Engineer: Which surface does this 63-residue minibinder cover on its target, a family IA HAD hydrolase from Eubacteriales?

Target: MTIKGIIWDADGTLLDSMEIWDHAPDHYLETLGIEPEPNLGEILFEMSLEQGAKYLIDRYHLPVGVADVLEGIHCQIETFYRREVTLKPGAKELLAEFKQKGYPMILATSGDKDCIRQACERLEIRQYFTELLFCSEVGAGKDRPDIYLEAARKMNCRPDEALVVEDALHAIETAKKAGFSTVAVYDKANKEQEKIRETADIYLKSFNEQLAEMITGRM

Starting binder: MSEEKKKALEELREQVEEYKEIFGGQADYLLALIDSGEDITDSQISMAIFIVKYAEFKARRRS

Modelled complex:
Amino acid sequence: MTIKGIIWDADGTLLDSMEIWDHAPDHYLETLGIEPEPNLGEILFEMSLEQGAKYLIDRYHLPVGVADVLEGIHCQIETFYRREVTLKPGAKELLAEFKQKGYPMILATSGDKDCIRQACERLEIRQYFTELLFCSEVGAGKDRPDIYLEAARKMNCRPDEALVVEDALHAIETAKKAGFSTVAVYDKANKEQEKIRETADIYLKSFNEQLAEMITGRM
Amino acid sequence: MSEEKKKALEELREQVEEYKEIFGGQADYLLALIDSGEDITDSQISMAIFIVKYAEFKARRRS
């Protein structure tokens, strides 16, 4: 197997971003000068977004409506990407190593275009990617192979010449069915780690595991 | 409306339908907006994307 290009997921793979979904409501309350109760993310987890907004309004006596709460939470998520999100340890070094070795790389993400672009610019990783591809622009989510196939095409790779790096089981399954070699990266937000490890061609607990050596040895 | 935006809106429509229970009443609002043919702002699209990613996060944790 010869790898000629690498397709990278953002959230849960390069970006240590999955925690925001538990903590955005806390951040919203803090902007209002309110100390959130413990475990708010778990309390809200069992609710719809509308139910959760009503819970916050009633619990904290907020003088706003459901739509205002949801927009406030959405703003905290946007602020997180713009100002706060970090790379997983070792991610930037690995991107630099692959760039130095001459691998074309494309980011393929279901994330919001503006948020992902701003995060990549602030984290100084934009330079490693030939292009950023967004599911919203390709017109397909990662239950379909479209974004991976488009990335491979833009790198002049067949699927069997490209590596897909992902954290989520369904994305790994999609890429594998489409003929890509797959690397799974651990993220604590994914509960099905045994199944992920069994499905992917390579499994990384962290980026300290010398992926470049593994890929070079298989070239 | 550009062909690119039409593809994006159709994908969002399908995802909103798939995750209706997690969206709650916001699903009906977003579907009506998409189906109206009115100009949907980039901010509204961004909101829909974040809601879908929240739904995916919940699905990953429930497994």

Analyst: It covers a stretch of helices bearing aromatic and aliphatic side chains, plus neighbouring loops rich in small and charged residues. Binder helix 3 makes most of the contacts, while helix 1 runs along a target loop. All structures and binding outcomes here are computed predictions, not measurements.

Engineer: Is Met47→Tyr with Phe57→Glu worth synthesizing for tighter binding?

Analyst: No, it is predicted to bind worse than the start. In helix 3, Met47 rests on target Leu70, Glu71 and His74, and Phe57 on target Met18, Trp21, Asp22 and Ala189. The variant cannot be placed reliably. Glutamate may suit that largely nonpolar patch poorly, but neither mutation can be blamed alone.

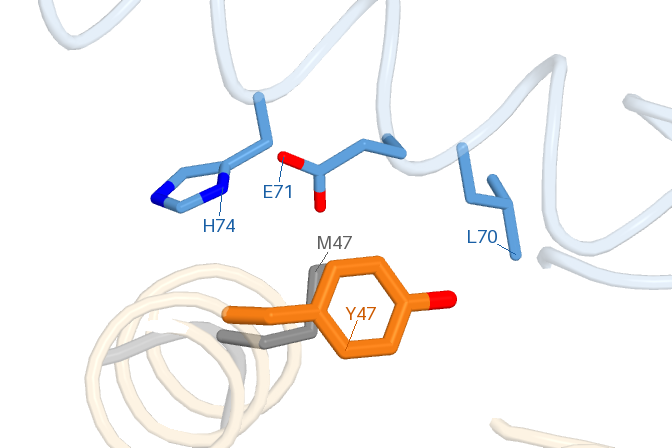
Met47→Tyr beside target Leu70, Glu71 and His74, with the old side chain gray, the new orange and target residues blue. Dashes in these pictures mark polar contacts in a single prediction; the discussion ignores those that don't recur across predictions.

Engineer: What's Arg60→Met likely to do to binding?

Analyst: Likely nothing, by the prediction. This helix 3 position loses its salt bridge to target Asp167, keeps target Met18, and gains contact with target Asn190 and a backbone hydrogen bond to target Lys191. The gains may offset the loss.

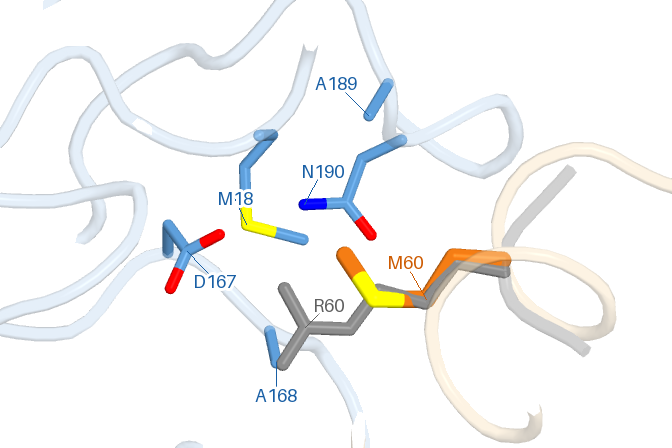
Arg60→Met near target Met18, Asp167 and Asn190.

Engineer: Are Glu14→Lys and Tyr54→Gln tolerated without loss of affinity?

Analyst: Yes, predicted affinity is about unchanged. In helix 1, Lys14 gives up the salt bridge to target Arg144 and finds no lasting partner. In helix 3, Gln54 still lies against target Trp21 and Leu49, suggesting that contact can do without a ring.

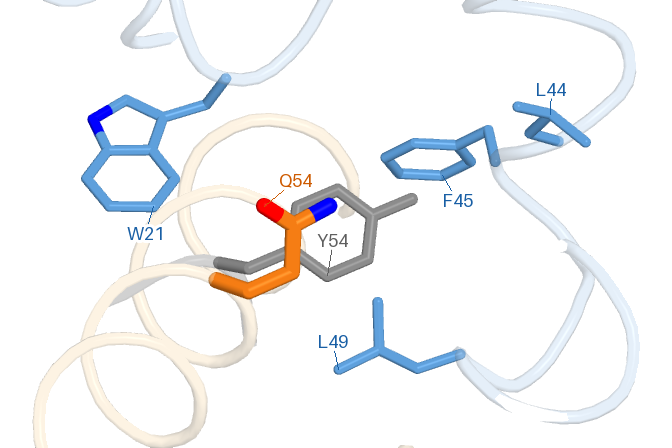
Tyr54→Gln near target Trp21 and Leu49.

Engineer: Explain what Ser46→Tyr with Phe50→Tyr does to binding.

Analyst: It greatly impairs predicted binding. In helix 3, Ser46 hydrogen-bonds to target His74 and Asp112, while Phe50 sits against target Trp21, His74 and Ile77. The larger side chains may crowd this site, though the variant has no dependable bound structure to confirm it.

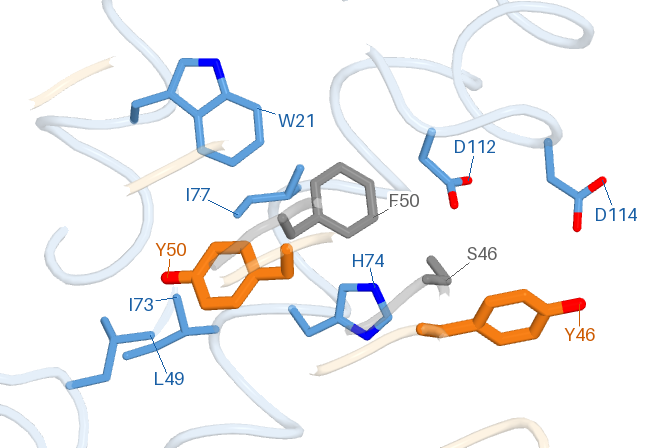
Ser46→Tyr and Phe50→Tyr near target Trp21, His74, Ile77 and Asp112.

Engineer: Would Glu11→Phe be worth making for tighter binding?

Analyst: Yes, predicted binding is far better, and it replaces the start as the running best. In helix 1, Glu11 touches target Gly139 and Ala140 and hydrogen-bonds to the backbone of target Gly141. Phenylalanine covers these and also target Cys135 and Ser136. A flat ring plausibly suits a loop whose small residues leave the backbone accessible.

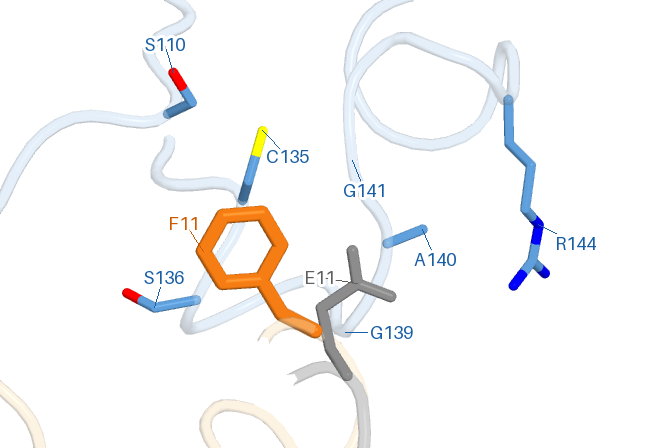
Glu11→Phe near target Cys135, Ser136, Gly139, Ala140 and Gly141.

Engineer: What are Phe23→Leu and Arg61→Ala likely to do?

Analyst: They are predicted to enhance binding, and both join the running best. Phe23 in helix 1 has no stable contact, and leucine only grazes target Ser48. In helix 3, Ala61 keeps target Phe45 but loses target Ala189 and the salt bridge to target Asp22. These contacts don't explain the gain.

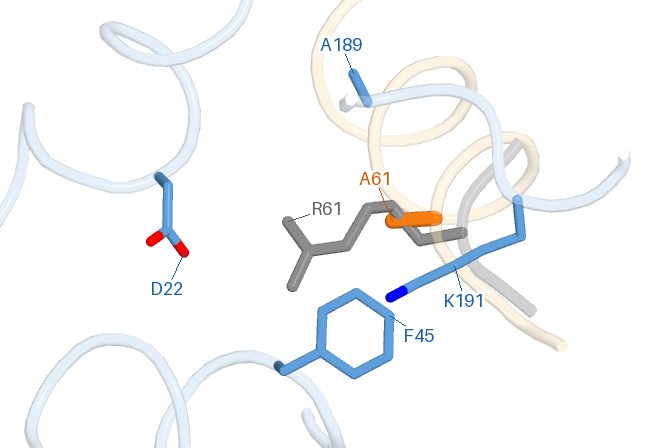
Arg61→Ala near target Asp22, Phe45 and Ala189.

Engineer: Does the binder tolerate Met47→Arg with Arg62→Glu?

Analyst: Yes, with similar predicted affinity, so the running best stands. Arg47 keeps target His74 and trades contact with target Leu70 for a salt bridge to target Glu71, perhaps an even exchange. At the end of helix 3, either residue at position 62 leans on target Phe45.

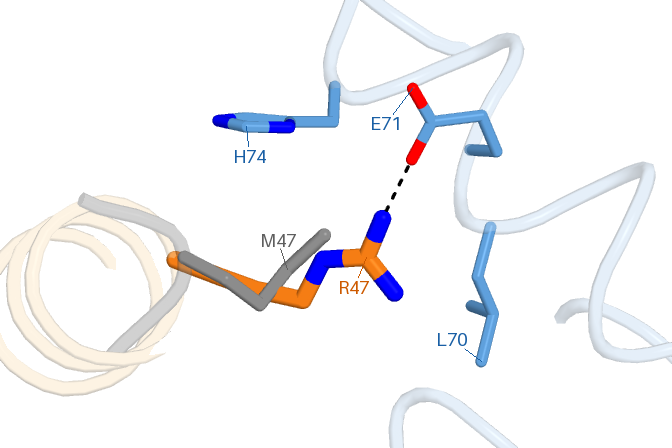
Met47→Arg near target Leu70, Glu71 and His74.

Engineer: Explain the effect of Phe11→Ser with Gly25→Asn.

Analyst: The pair impairs modelled binding. Ser11 reaches only target Gly139 and Ala140, while position 25 in helix 2 has no persistent contact before or after. Reduced coverage of the loop is the likelier cause, though the mutations aren't separated.

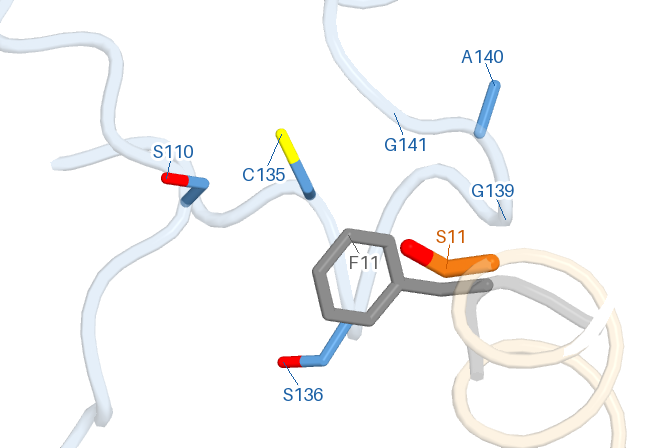
Phe11→Ser near target Cys135, Ser136, Gly139 and Ala140.

Engineer: Is Glu14→Asp with Glu18→Arg worth synthesizing?

Analyst: Probably not; predicted binding looks unchanged. The shorter Asp14 loses its bonds to target Gly141 and Arg144 and sits near the like-charged target Asp143. Further along helix 1, Arg18 removes a similar repulsion with that aspartate and reaches target His170. The effects may cancel.

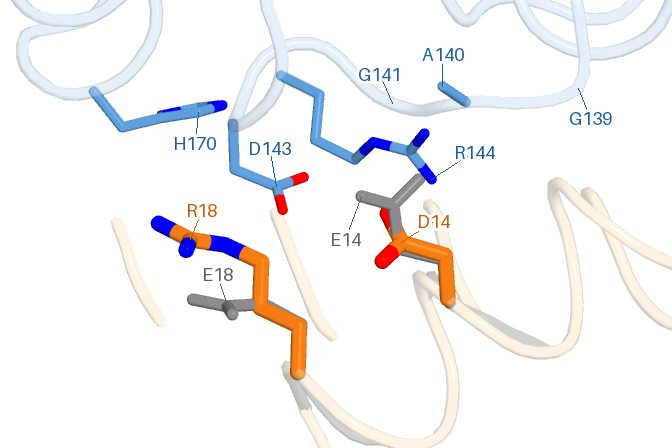
Glu14→Asp and Glu18→Arg near target Gly141, Asp143, Arg144 and His170.

Engineer: What should I expect from Phe11→Glu with Ala61→Leu?

Analyst: A large drop in predicted binding. Glu11 loses target Ser136 and Gly141, and binder Glu14 loses its hydrogen bond to that glycine. Leu61 keeps target Phe45 and adds target Ala189. Since phenylalanine alone outperformed glutamate earlier, removing the ring probably drives the drop.

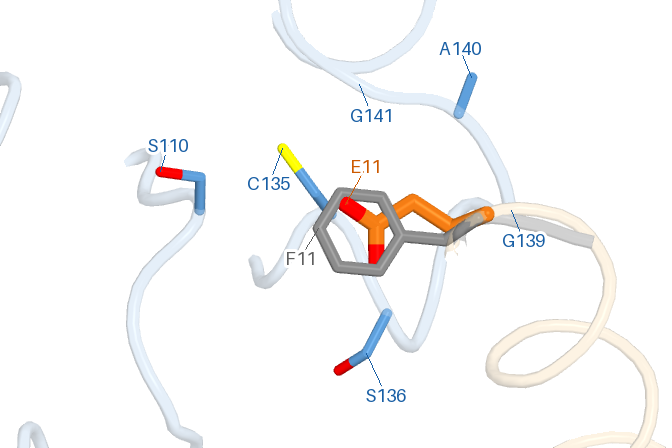
Phe11→Glu near target Cys135, Ser136 and Gly141.

Engineer: Is Arg62→Ile tolerated without loss of affinity?

Analyst: Yes, computed affinity stays about level. Isoleucine rests on target Phe45 just as arginine and glutamate do, so charge seems unimportant at this binder position.

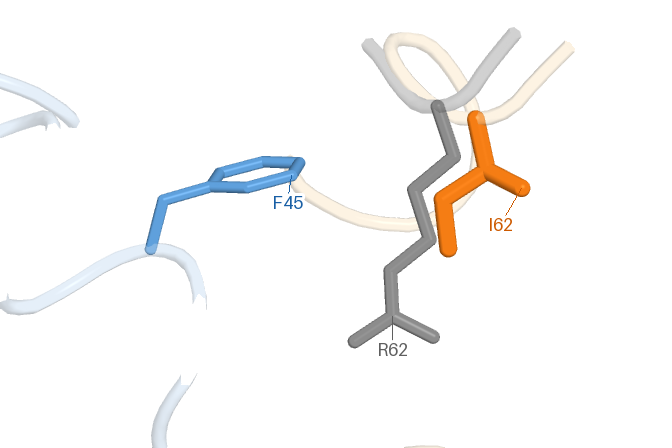
Arg62→Ile beside target Phe45.

Engineer: Explain what Lys7→Gln with Glu18→Tyr does.

Analyst: It leaves predicted binding essentially unchanged. In helix 1, Gln7 keeps target Glu137 but lets go of target Val138 and Gly139. Tyr18 touches target Asp143 without glutamate's repulsion. Either both positions are permissive or their effects balance.

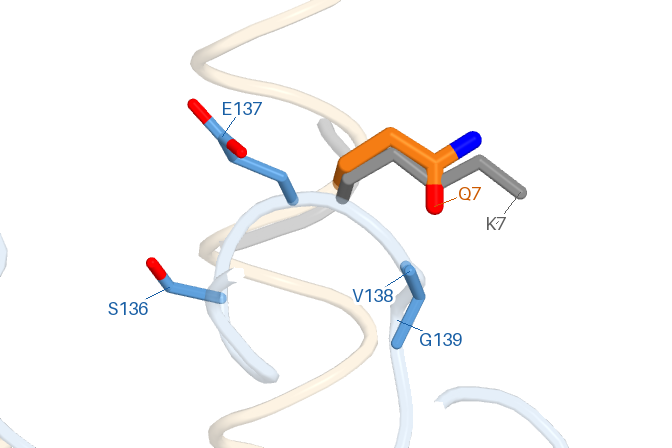
Lys7→Gln near target Glu137, Val138 and Gly139.

Engineer: For tighter binding, should I make Ile51→Val with Lys53→Gln?

Analyst: Probably not; expected binding is about the same. In helix 3, Val51 retains contact with target Leu49. Gln53 keeps target Trp21 but loses the salt bridge to target Asp11 and the hydrogen bond to target Ser110. Those bonds may barely repay the cost of stripping water from a charged group.

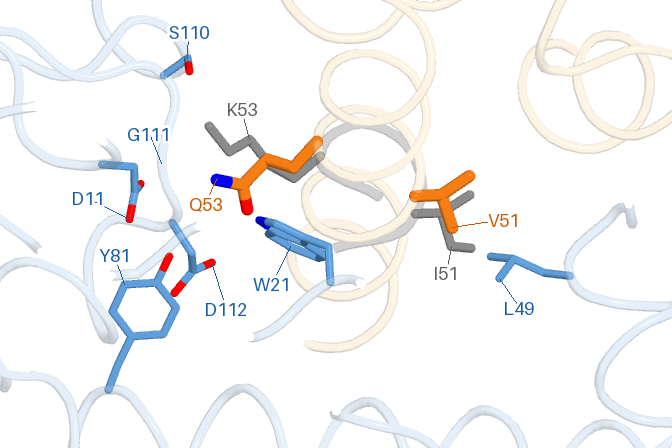
Ile51→Val and Lys53→Gln near target Asp11, Trp21, Leu49 and Ser110.

Engineer: What's Phe11→Ile likely to do to binding?

Analyst: It is predicted to diminish it sharply. Isoleucine touches most of the same loop but misses target Gly141. Binder Lys7, Glu10 and Glu14 also lose interactions with target Glu137, Gly139 and Gly141, respectively. Hydrophobicity alone seems insufficient; the ring's shape may help seat this part of helix 1.

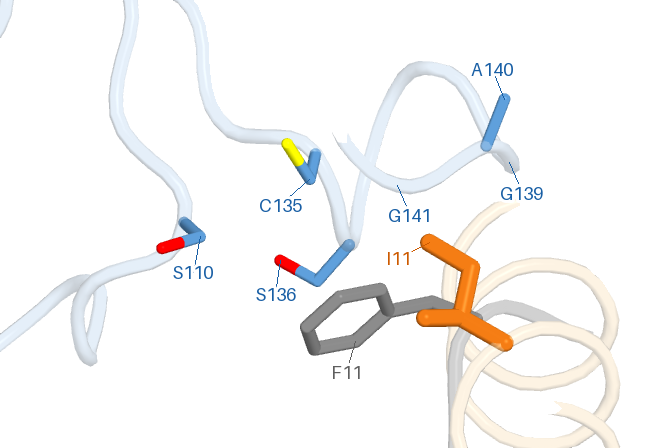
Phe11→Ile near target Cys135, Ser136, Gly139 and Gly141.

Engineer: Are Gln26→Val and Phe50→His tolerated?

Analyst: Yes, and predicted affinity even improves, so both enter the running best. In helix 2, Gln26 touches only target Leu49, whereas valine adds target Glu50 and Leu70. His50 gives up target Trp21, Leu49 and Ile73, keeps target Ile77, hydrogen-bonds to target His74 and touches target Asp112. Better nonpolar packing by valine, a polar partner for histidine, or both could be responsible.

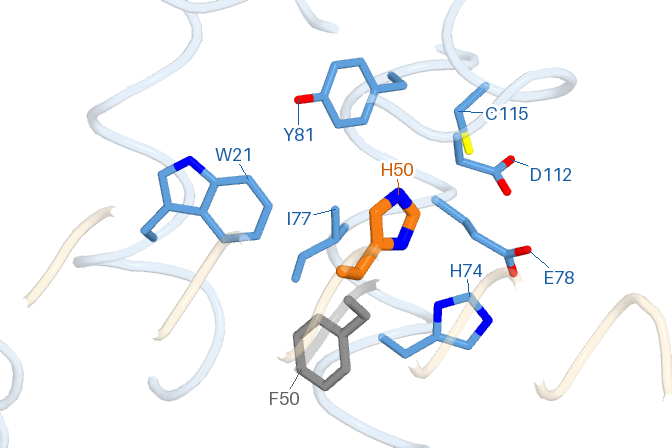
Phe50→His near target Trp21, His74, Ile77 and Asp112.

Engineer: Explain how Ile22→Tyr with Ala55→Ile affects binding.

Analyst: It weakens predicted binding. Ile22 in helix 1 shares a backbone hydrogen bond with target Leu49, which Ala55 in helix 3 just brushes. Neither replacement holds a consistent contact. Added bulk may shift the helices, but the individual effects are unresolved.

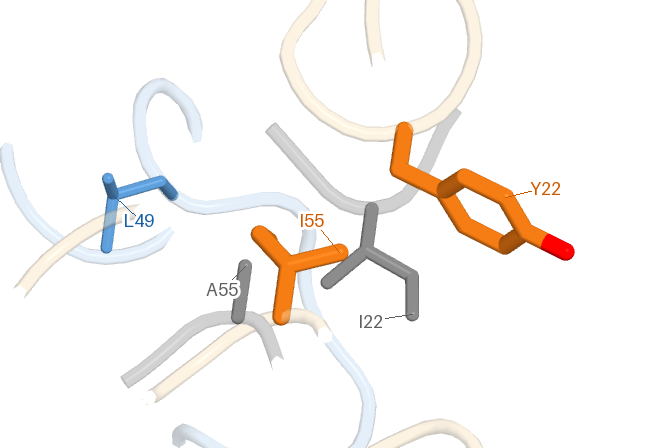
Ile22→Tyr and Ala55→Ile with target Leu49.

Engineer: Is Ile49→Ala worth synthesizing for tighter binding?

Analyst: No, it is expected to bind worse. Ile49 in helix 3 lies against target Gly111 and Asp112, while alanine scarcely reaches the aspartate. Binder Phe11 also loses target Ser110, and contacts gained elsewhere apparently fail to compensate. This position seems to need enough bulk to reach the loop.

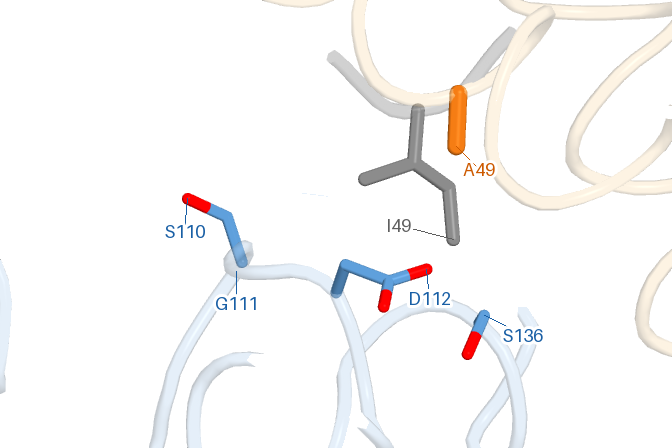
Ile49→Ala near target Ser110, Gly111 and Asp112.

Engineer: Which design comes out best overall?

Analyst: The one carrying Glu11→Phe, Phe23→Leu, Gln26→Val, Phe50→His and Arg61→Ala. It is predicted to bind far better than the start, with a confidently modelled interface.

Its sequence: MSEEKKKALEFLREQVEEYKEILGGVADYLLALIDSGEDITDSQISMAIHIVKYAEFKARARS

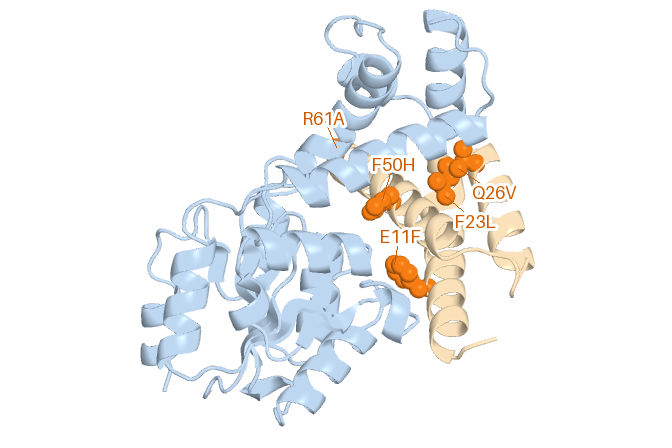
The whole final complex, with the target pale blue, the binder pale orange and side chains that differ from the start as orange spheres.

Engineer: So what does this target want from a binder?

Analyst: Most clearly, the predictions favor phenylalanine at binder position 11, spread over the target surface from Cys135 to Gly141. They also favor isoleucine over alanine at 49, against target Gly111 and Asp112. A compact nonpolar valine at 26 and a hydrogen-bonding histidine at 50 are supported only as a pair, as are binder Leu23 and Ala61. The best design also keeps a small, polar Ser46 beside target Asp112 and an aromatic Phe57 over target Met18 and Trp21.

The salt bridges from binder positions 14, 53 and 60 appear individually dispensable, and position 62 accepts varied chemistry. The predictions argue against glutamate or isoleucine at 11 and against trimming 49 to alanine. They also disfavor, as binder pairs, Ser11 with Asn25, Tyr47 with Glu57, Tyr22 with Ile55, and especially tyrosines at both 46 and 50.